Editing a nanobody against thioredoxin

The starting design is a 126-residue nanobody modelled against a cyanobacterial thioredoxin, with all three of its CDR loops touching the target.

Target sequence: MVLSVNEHTFKQAVLEADGLVLVSFGTPWCGPCRILSKYLNRIDEDATHQMKVVQVNADENFKLAHDYRLKQIPTLILFDQGEVIQRIETFESRTLIREQLQAILEQVPHSA

Starting nanobody: QVQLVESGGGLVQAGGSLRLSCAASGRTSGIWEMGWFRQAQGKEREFVATIDTEDGSTYYTNSVKGRFTISRDDATNTVYLQMNSLKPEDTAIYYCAALLEGYIVYYGRIDGSYYWGQGTQVTVSS

In silico complex, binder last:
Amino acid sequence: MVLSVNEHTFKQAVLEADGLVLVSFGTPWCGPCRILSKYLNRIDEDATHQMKVVQVNADENFKLAHDYRLKQIPTLILFDQGEVIQRIETFESRTLIREQLQAILEQVPHSA
Amino acid sequence: QVQLVESGGGLVQAGGSLRLSCAASGRTSGIWEMGWFRQAQGKEREFVATIDTEDGSTYYTNSVKGRFTISRDDATNTVYLQMNSLKPEDTAIYYCAALLEGYIVYYGRIDGSYYWGQGTQVTVSS
């Protein structure tokens, strides 16, 4: 399962991480968030990707929602060595979800 | 357009059961999930249960887990909510909801994200 992070663990888990961290912002009541979460779990379980995946419940983490200017949910933010390198808010179809995640995975170093 | 037709609400004593149904018709291709939300008097509309139309995965709010069961008949695009062990706290208007492909969900805004049925009253007396 994708690790849940909150306002107290975000700095260590995301900002201070070495390498890529994909952060998913969403809520339990958000249907597209649940659909996206299924794909993210599969990515997280694949040990060949050098990318950490975490999730934030925006309803429980108002400071993070504010700091990252959350409007649409789900929102994916890709961090590299603590810096935002990509932000994705377009999850209006299952095809778009798959294409966006595939494009992210193409940026990820692949190691043994 | 998608039309959602609900039935099955009513008055029931605590500990009793009700079964809600909701049939979707019209442009039903593109429905991602169907489910149920509820709104008690003076409260905001809240998530109850949904079912994913692709793989049948179900999701429930914590207060109904183990008591409510959502199911779907794929052939008829009908979802059912079996509500057992009903409590006075379950009293609410229950809305069938459909999430369609192409809809944007906004943080803090639920009303513009779903198609809604007209609602059916469920009243649980003590």

Numbering runs sequentially along each chain, without an antibody scheme. The binder's CDR3 lies across target W29 through P32 and pairs its backbone with target K71 and I73. Acidic side chains in CDR1 and CDR2 meet target R34, K38 and R94. All structures and binding changes here are computed predictions, unconfirmed by measurement.

Q: Consider round 1, W32I and I110M. Binder W32 rests against target P32, I35, E92 through R94, and I97, while binder I110 touches target W29. Do the edits raise, lower or preserve predicted binding?

A: They raise it, and both are kept. I32 retains the I35 contact and a backbone hydrogen bond to R94, and M110 still touches W29. The contacts don't explain the gain.

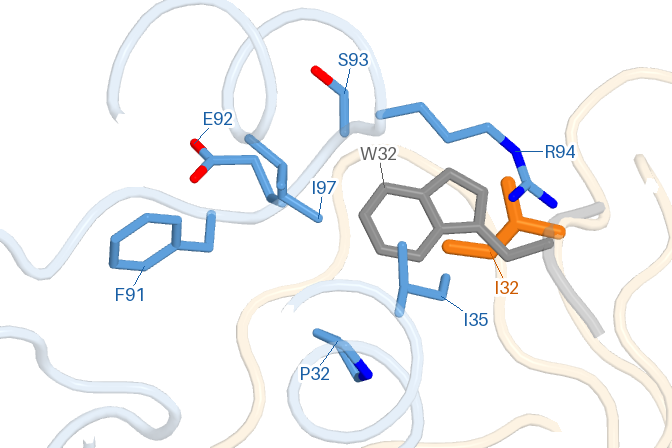
W32I near target P32, I35 and R94, with the old side chain gray, the new one orange and target residues blue. These views use one predicted model apiece and draw its polar contacts as dashes; the text goes by what most predictions agree on, which may be fewer bonds.

Q: Round 2 tries L99E and M110P in CDR3, where L99 lies against target G31 and P32, and M110 against target W29. Is stronger binding predicted?

A: No, predicted binding weakens sharply, and the running best stands. No reliable pose emerges to show why.

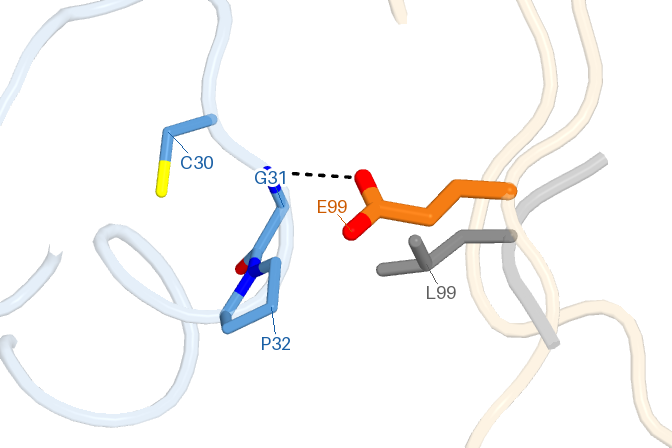
L99E beside target C30, G31 and P32.

Q: Round 3 combines L99E and M110P with D111E, at a CDR3 position with no stable target contact. Is this an improvement or a regression?

A: A predicted regression, so it is dropped. E99 hydrogen-bonds to the target's G31 backbone and P110 touches target W29. E111 makes no lasting contact, leaving the milder loss unexplained.

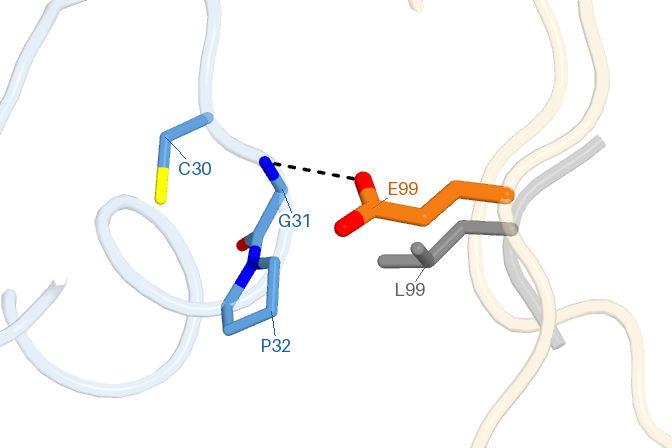
L99E with target G31 and P32.

Q: Round 4 combines L99E and M110P with E33S in CDR1, where E33 forms a salt bridge with target R34. Does this improve binding, or is it a liability?

A: It improves predicted binding, and all three edits are kept. S33 hydrogen-bonds to R34, while binder E99 and D52 now form salt bridges with it. Only E33S separates this from round 2, suggesting that E99 works once a competing acid is gone.

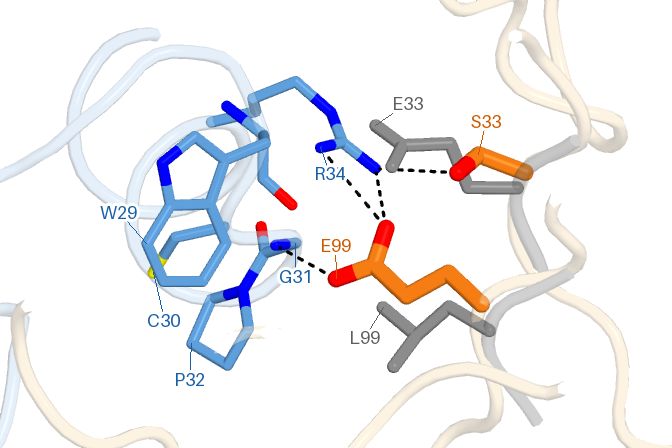
L99E and E33S near target G31 and R34, with the old binder laid onto the new pose.

Q: Round 5 tries E54R and E99L. In CDR2, E54 pairs with target R94, while E99 holds target G31 and R34. Would this variant outcompete the running best?

A: No, it is predicted to lose badly and is discarded. It finds no convincing pose, plausibly because two salt bridges go and R54 would face another positive charge.

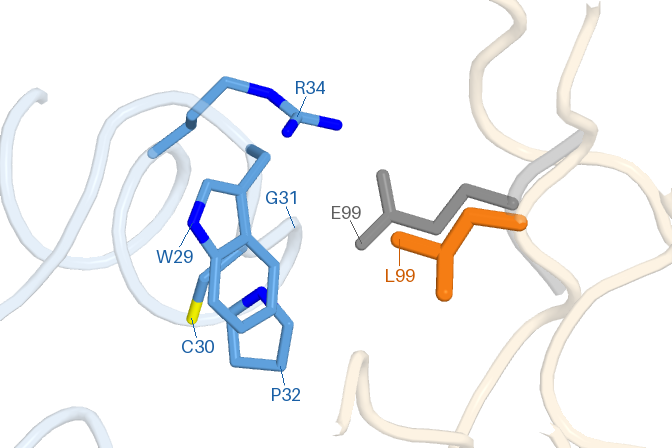
E99L near target G31 and R34, with the variant laid onto the earlier pose.

Q: Round 6 takes E54R and E99L together with Y114F. In CDR3, Y114 leans on target W29 and hydrogen-bonds to its backbone. Does this variant bind less well than the running best?

A: Yes, far less well by prediction, and nothing is kept. The pose is again uncertain, and the other two edits already fare badly without Y114F.

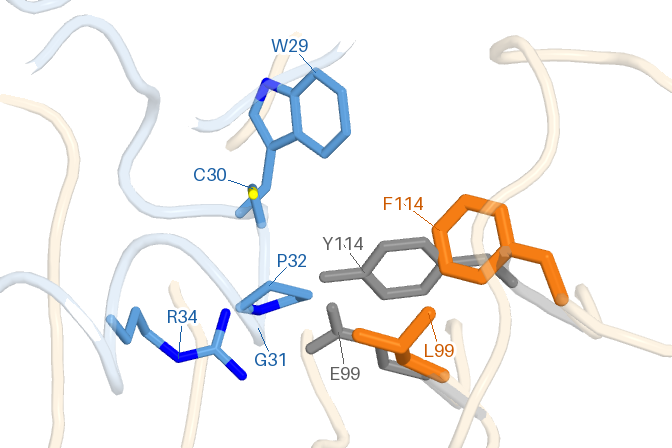
E99L and Y114F near target W29 and R34, with the variant laid onto the earlier pose.

Q: Consider round 7, Y59F and R109Y. In CDR2, Y59 lies against target R34, and in CDR3, R109 grazes target W29. Does predicted binding rise, fall or hold?

A: It falls, so both are dropped. Each new side chain makes much the same contact as the old one, leaving the cause unclear.

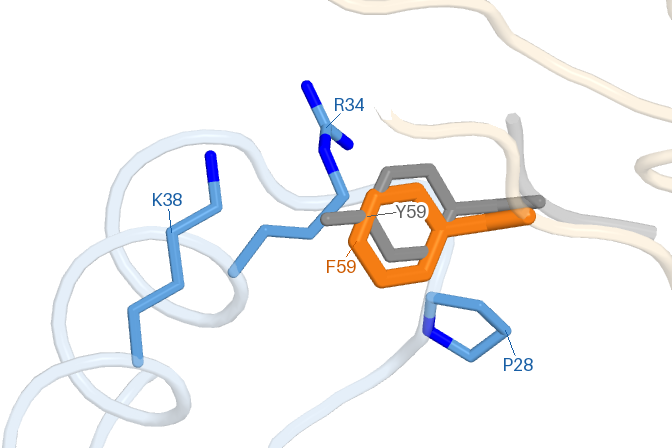
Y59F beside target P28, R34 and K38.

Q: Round 8 makes Y103R and G108R in CDR3. Y103 has no consistent target contact, and G108 just brushes target W29. Does stronger binding result?

A: Yes, stronger binding is predicted, and both edits join the running best. R103 only skims target P32, and R108 target W29 and F62. Such faint contacts don't account for the gain.

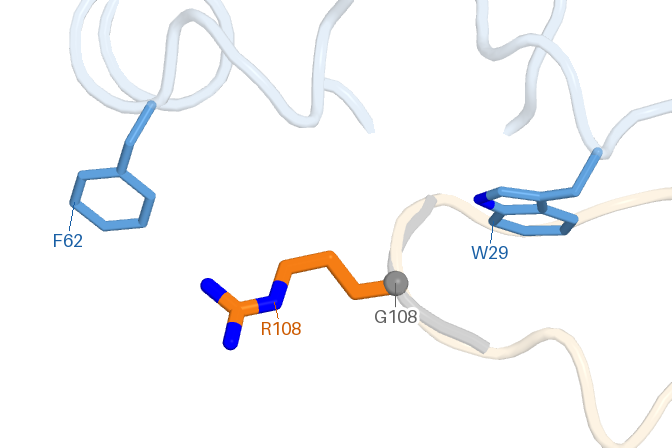
G108R beside target W29 and F62.

Q: Round 9 pairs S33R with Y114F, changing residues that hydrogen-bond to target R34 and W29, respectively. Is it an improvement or a regression?

A: A large predicted regression, with no dependable pose, and neither edit stays. An arginine at 33 may crowd and repel R34, though Y114F could contribute.

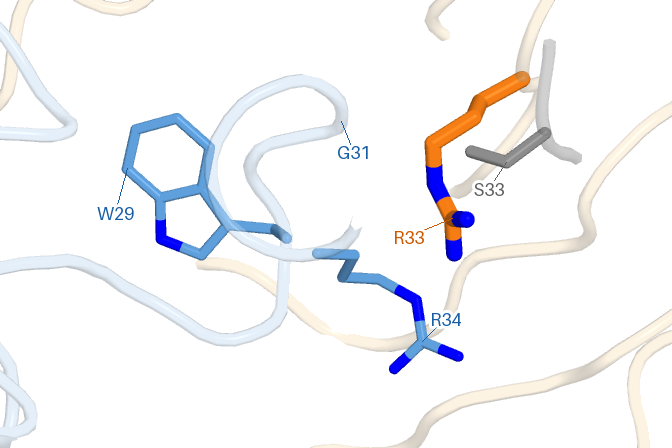
S33R near target W29, G31 and R34.

Q: Round 10 tries S33Q, D52H and Y106V. Binder S33 and D52 both engage target R34, and binder Y106 rests on target Q72. Do the edits help, or are they a liability?

A: They are a severe predicted liability and are dropped. No clear pose forms. Losing an acid while adding bulk around R34 is a possible cause, as is losing the ring against Q72.

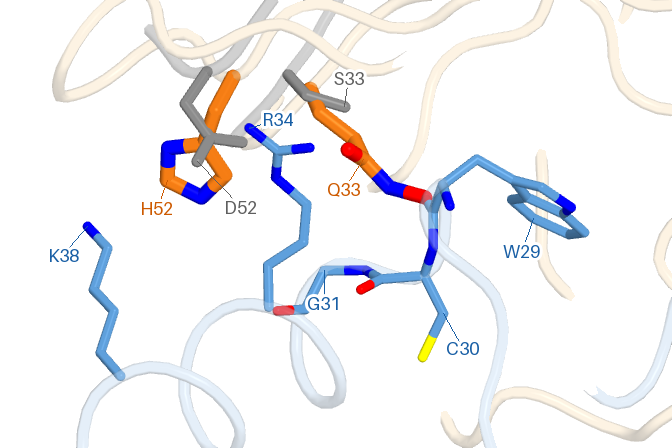
S33Q and D52H near target W29, R34 and K38.

Q: Round 11 makes I32N and Y107R. Binder I32 now only grazes target G31 and R34. Binder Y107 nestles against target A58, A65 and L70, hydrogen-bonding to the A58 and K71 backbones. Would the variant outcompete the running best?

A: No, it is expected to lose heavily and is set aside. Its pose is unresolved, but a charged arginine probably suits that largely nonpolar patch poorly.

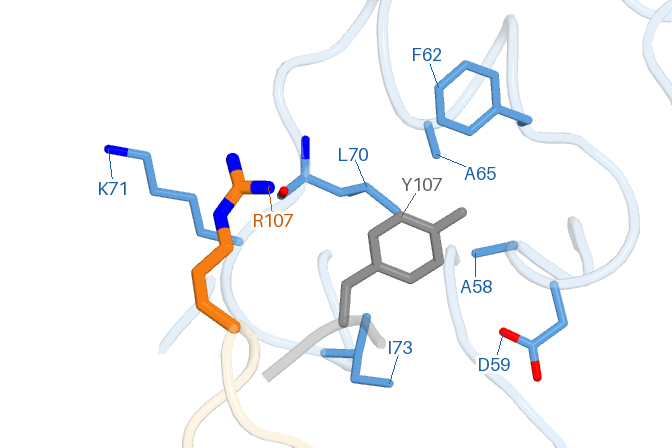
Y107R near target A58, A65 and L70, with the variant laid onto the earlier pose.

Q: Round 12 tries R103L and R108W, replacing the arginines that skim target P32, W29 and F62. Does it bind less well?

A: Yes, predicted binding is much weaker, so the arginines stay. L103 has no stable contact, W108 meets target K71, and binder I104 loses target E92. The edits may shift the loop.

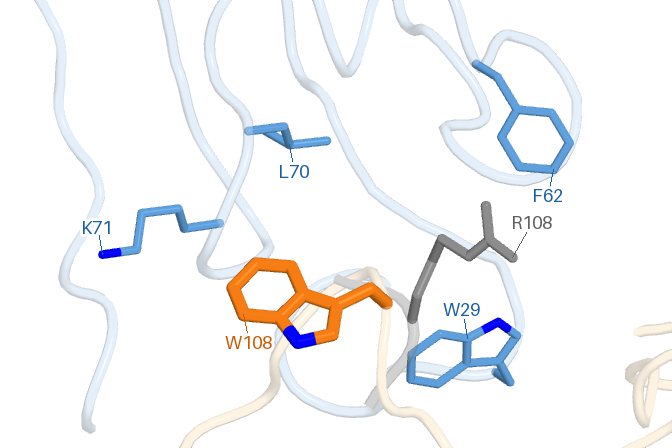
R108W among target W29, F62, L70 and K71.

Q: Consider round 13, S33K and S113T. Binder S33 hydrogen-bonds to target R34, and S113 in CDR3 lightly touches target W29. Do they raise, lower or preserve predicted binding?

A: They lower it greatly and are discarded. There is no trustworthy pose. As in round 9, a long positive side chain beside R34 is the likely problem.

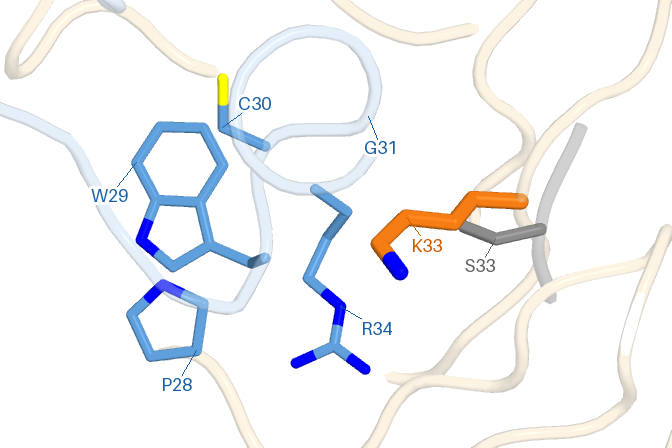
S33K near target W29, G31 and R34.

Q: Round 14 makes Y59T and Y114F, changing the tyrosines against target R34 and W29. Does this bring stronger binding?

A: No, modelled binding weakens, and the tyrosines stay. T59 touches target P28 instead of R34, while F114 still leans on W29 but lacks the hydroxyl for a hydrogen bond. Either loss could matter.

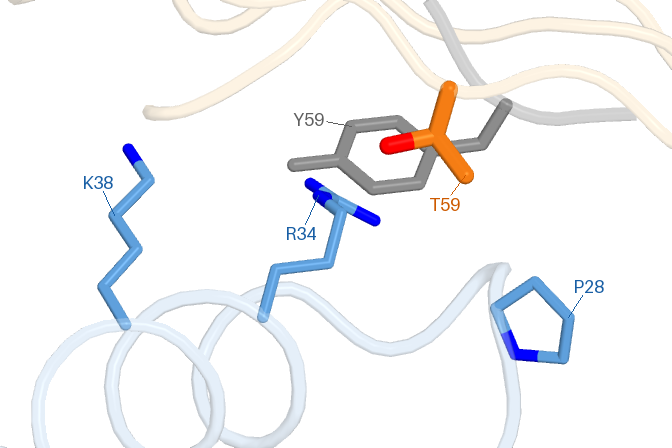
Y59T beside target P28, R34 and K38.

Q: Round 15 tries D52Y and I104N. Binder D52 pairs with target R34, and binder I104 lies against target Q72 and E92. Is this an improvement or a regression?

A: A steep predicted regression, so neither is kept. Y52 hydrogen-bonds to the backbone of target P28 and C30, and N104 to Q72 and E92. However, the salt bridges from binder positions 52, 54 and 55 to target R34, R94 and K38 disappear, with D55 switching to R34. The new bonds apparently cannot compensate.

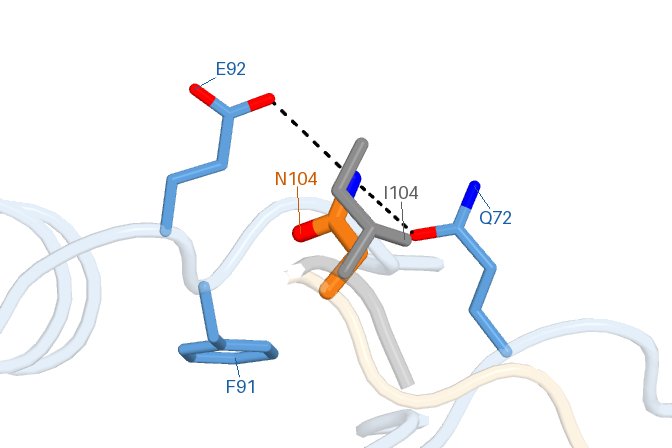
I104N beside target Q72, F91 and E92.

Q: Round 16 makes Y59L, at the residue against target R34, and I104M, at the one against target Q72 and E92. Does the pair improve binding, or is it a liability?

A: It is a major predicted liability and is dropped. Those contacts persist, and L59 adds target P28. Side-chain shape may matter, but the contacts alone offer no explanation.

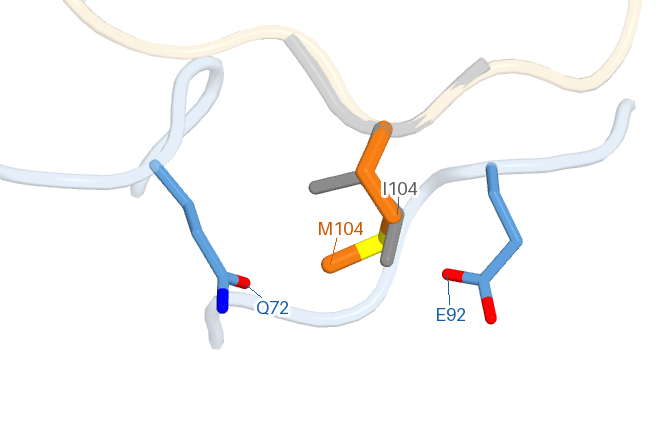
I104M beside target Q72 and E92.

Q: Round 17 tries R108T and Y114K. Binder R108 brushes target W29 and F62, while binder Y114 both touches and hydrogen-bonds to W29. Would this outcompete the running best?

A: No, it is predicted to lose by a wide margin and is discarded. T108 grazes target L70 and K71. K114 keeps the hydrogen bond but not the packing, and binder E99 loses its salt bridge to target R34. Both losses plausibly contribute.

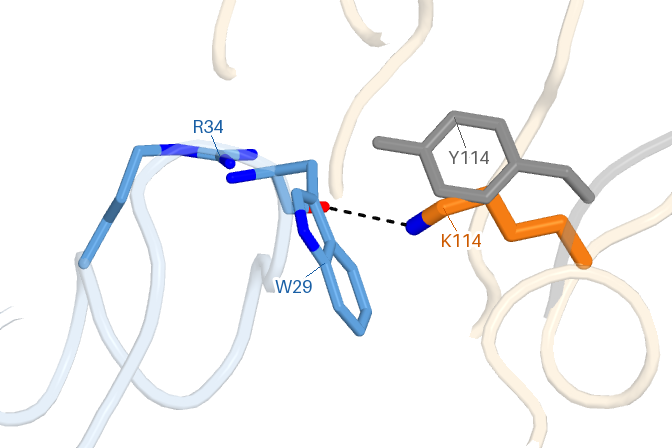
Y114K near target W29 and R34.

Q: Round 18 makes S33A and S57G. Binder S33 hydrogen-bonds to target R34, and S57 in CDR2 just reaches target K38. Does this variant bind less well?

A: No, it is predicted to bind about as well, and the running best stays unchanged. A33 only grazes R34, and G57 makes no lasting contact. Small size at 33 seems to matter more than the hydrogen bond.

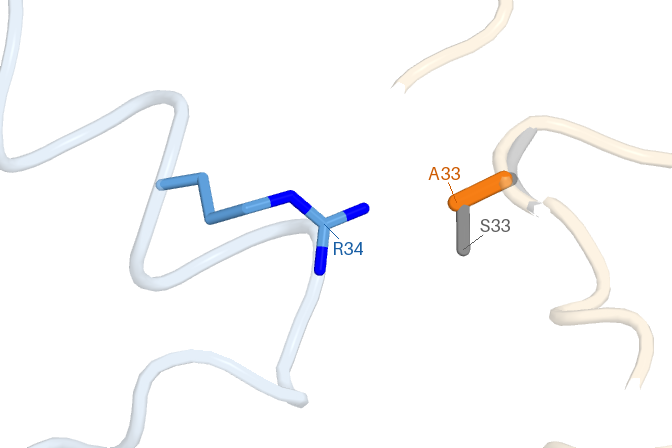
S33A beside target R34.

The overall best is the round 8 design, predicted to bind far better than the start. It carries W32I, E33S, L99E, Y103R, G108R and I110P, the last by way of methionine.

Final nanobody: QVQLVESGGGLVQAGGSLRLSCAASGRTSGIISMGWFRQAQGKEREFVATIDTEDGSTYYTNSVKGRFTISRDDATNTVYLQMNSLKPEDTAIYYCAAELEGRIVYYRRPDGSYYWGQGTQVTVSS

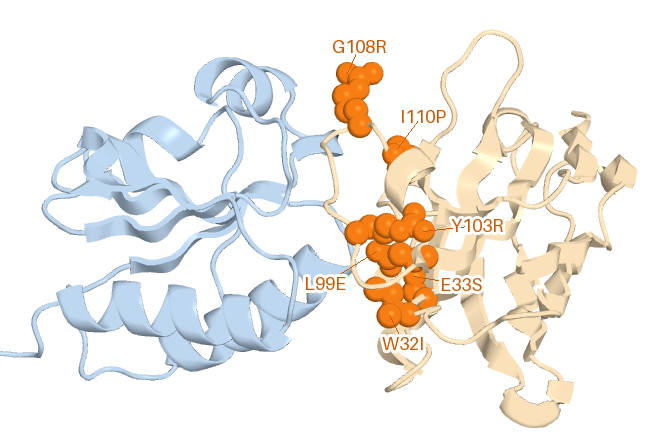
The final complex, with the target pale blue, the binder pale orange and side chains that differ from the start as orange spheres.

The predictions favor a binder that meets this target's positive charges with well-placed acids: D52 and E99 for target R34, E54 for target R94, and D55 for target K38. With E99 present, they favor a small residue at binder position 33, either serine or alanine.

They also favor surrounding target W29 with rings and nonpolar side chains, here binder F37, F47, V105, P110 and Y114. Binder V105 and Y107 pair with the target's backbone, while Y107's ring covers the patch around target A65. Tyrosine at binder position 59, isoleucine at 104 and arginines at 103 and 108 look worth keeping, though each was only changed alongside other edits.

The predictions argue against bulky or positive residues at binder position 33, stripping the interface acids, and trading the tyrosines at 107 and 114 for charged side chains.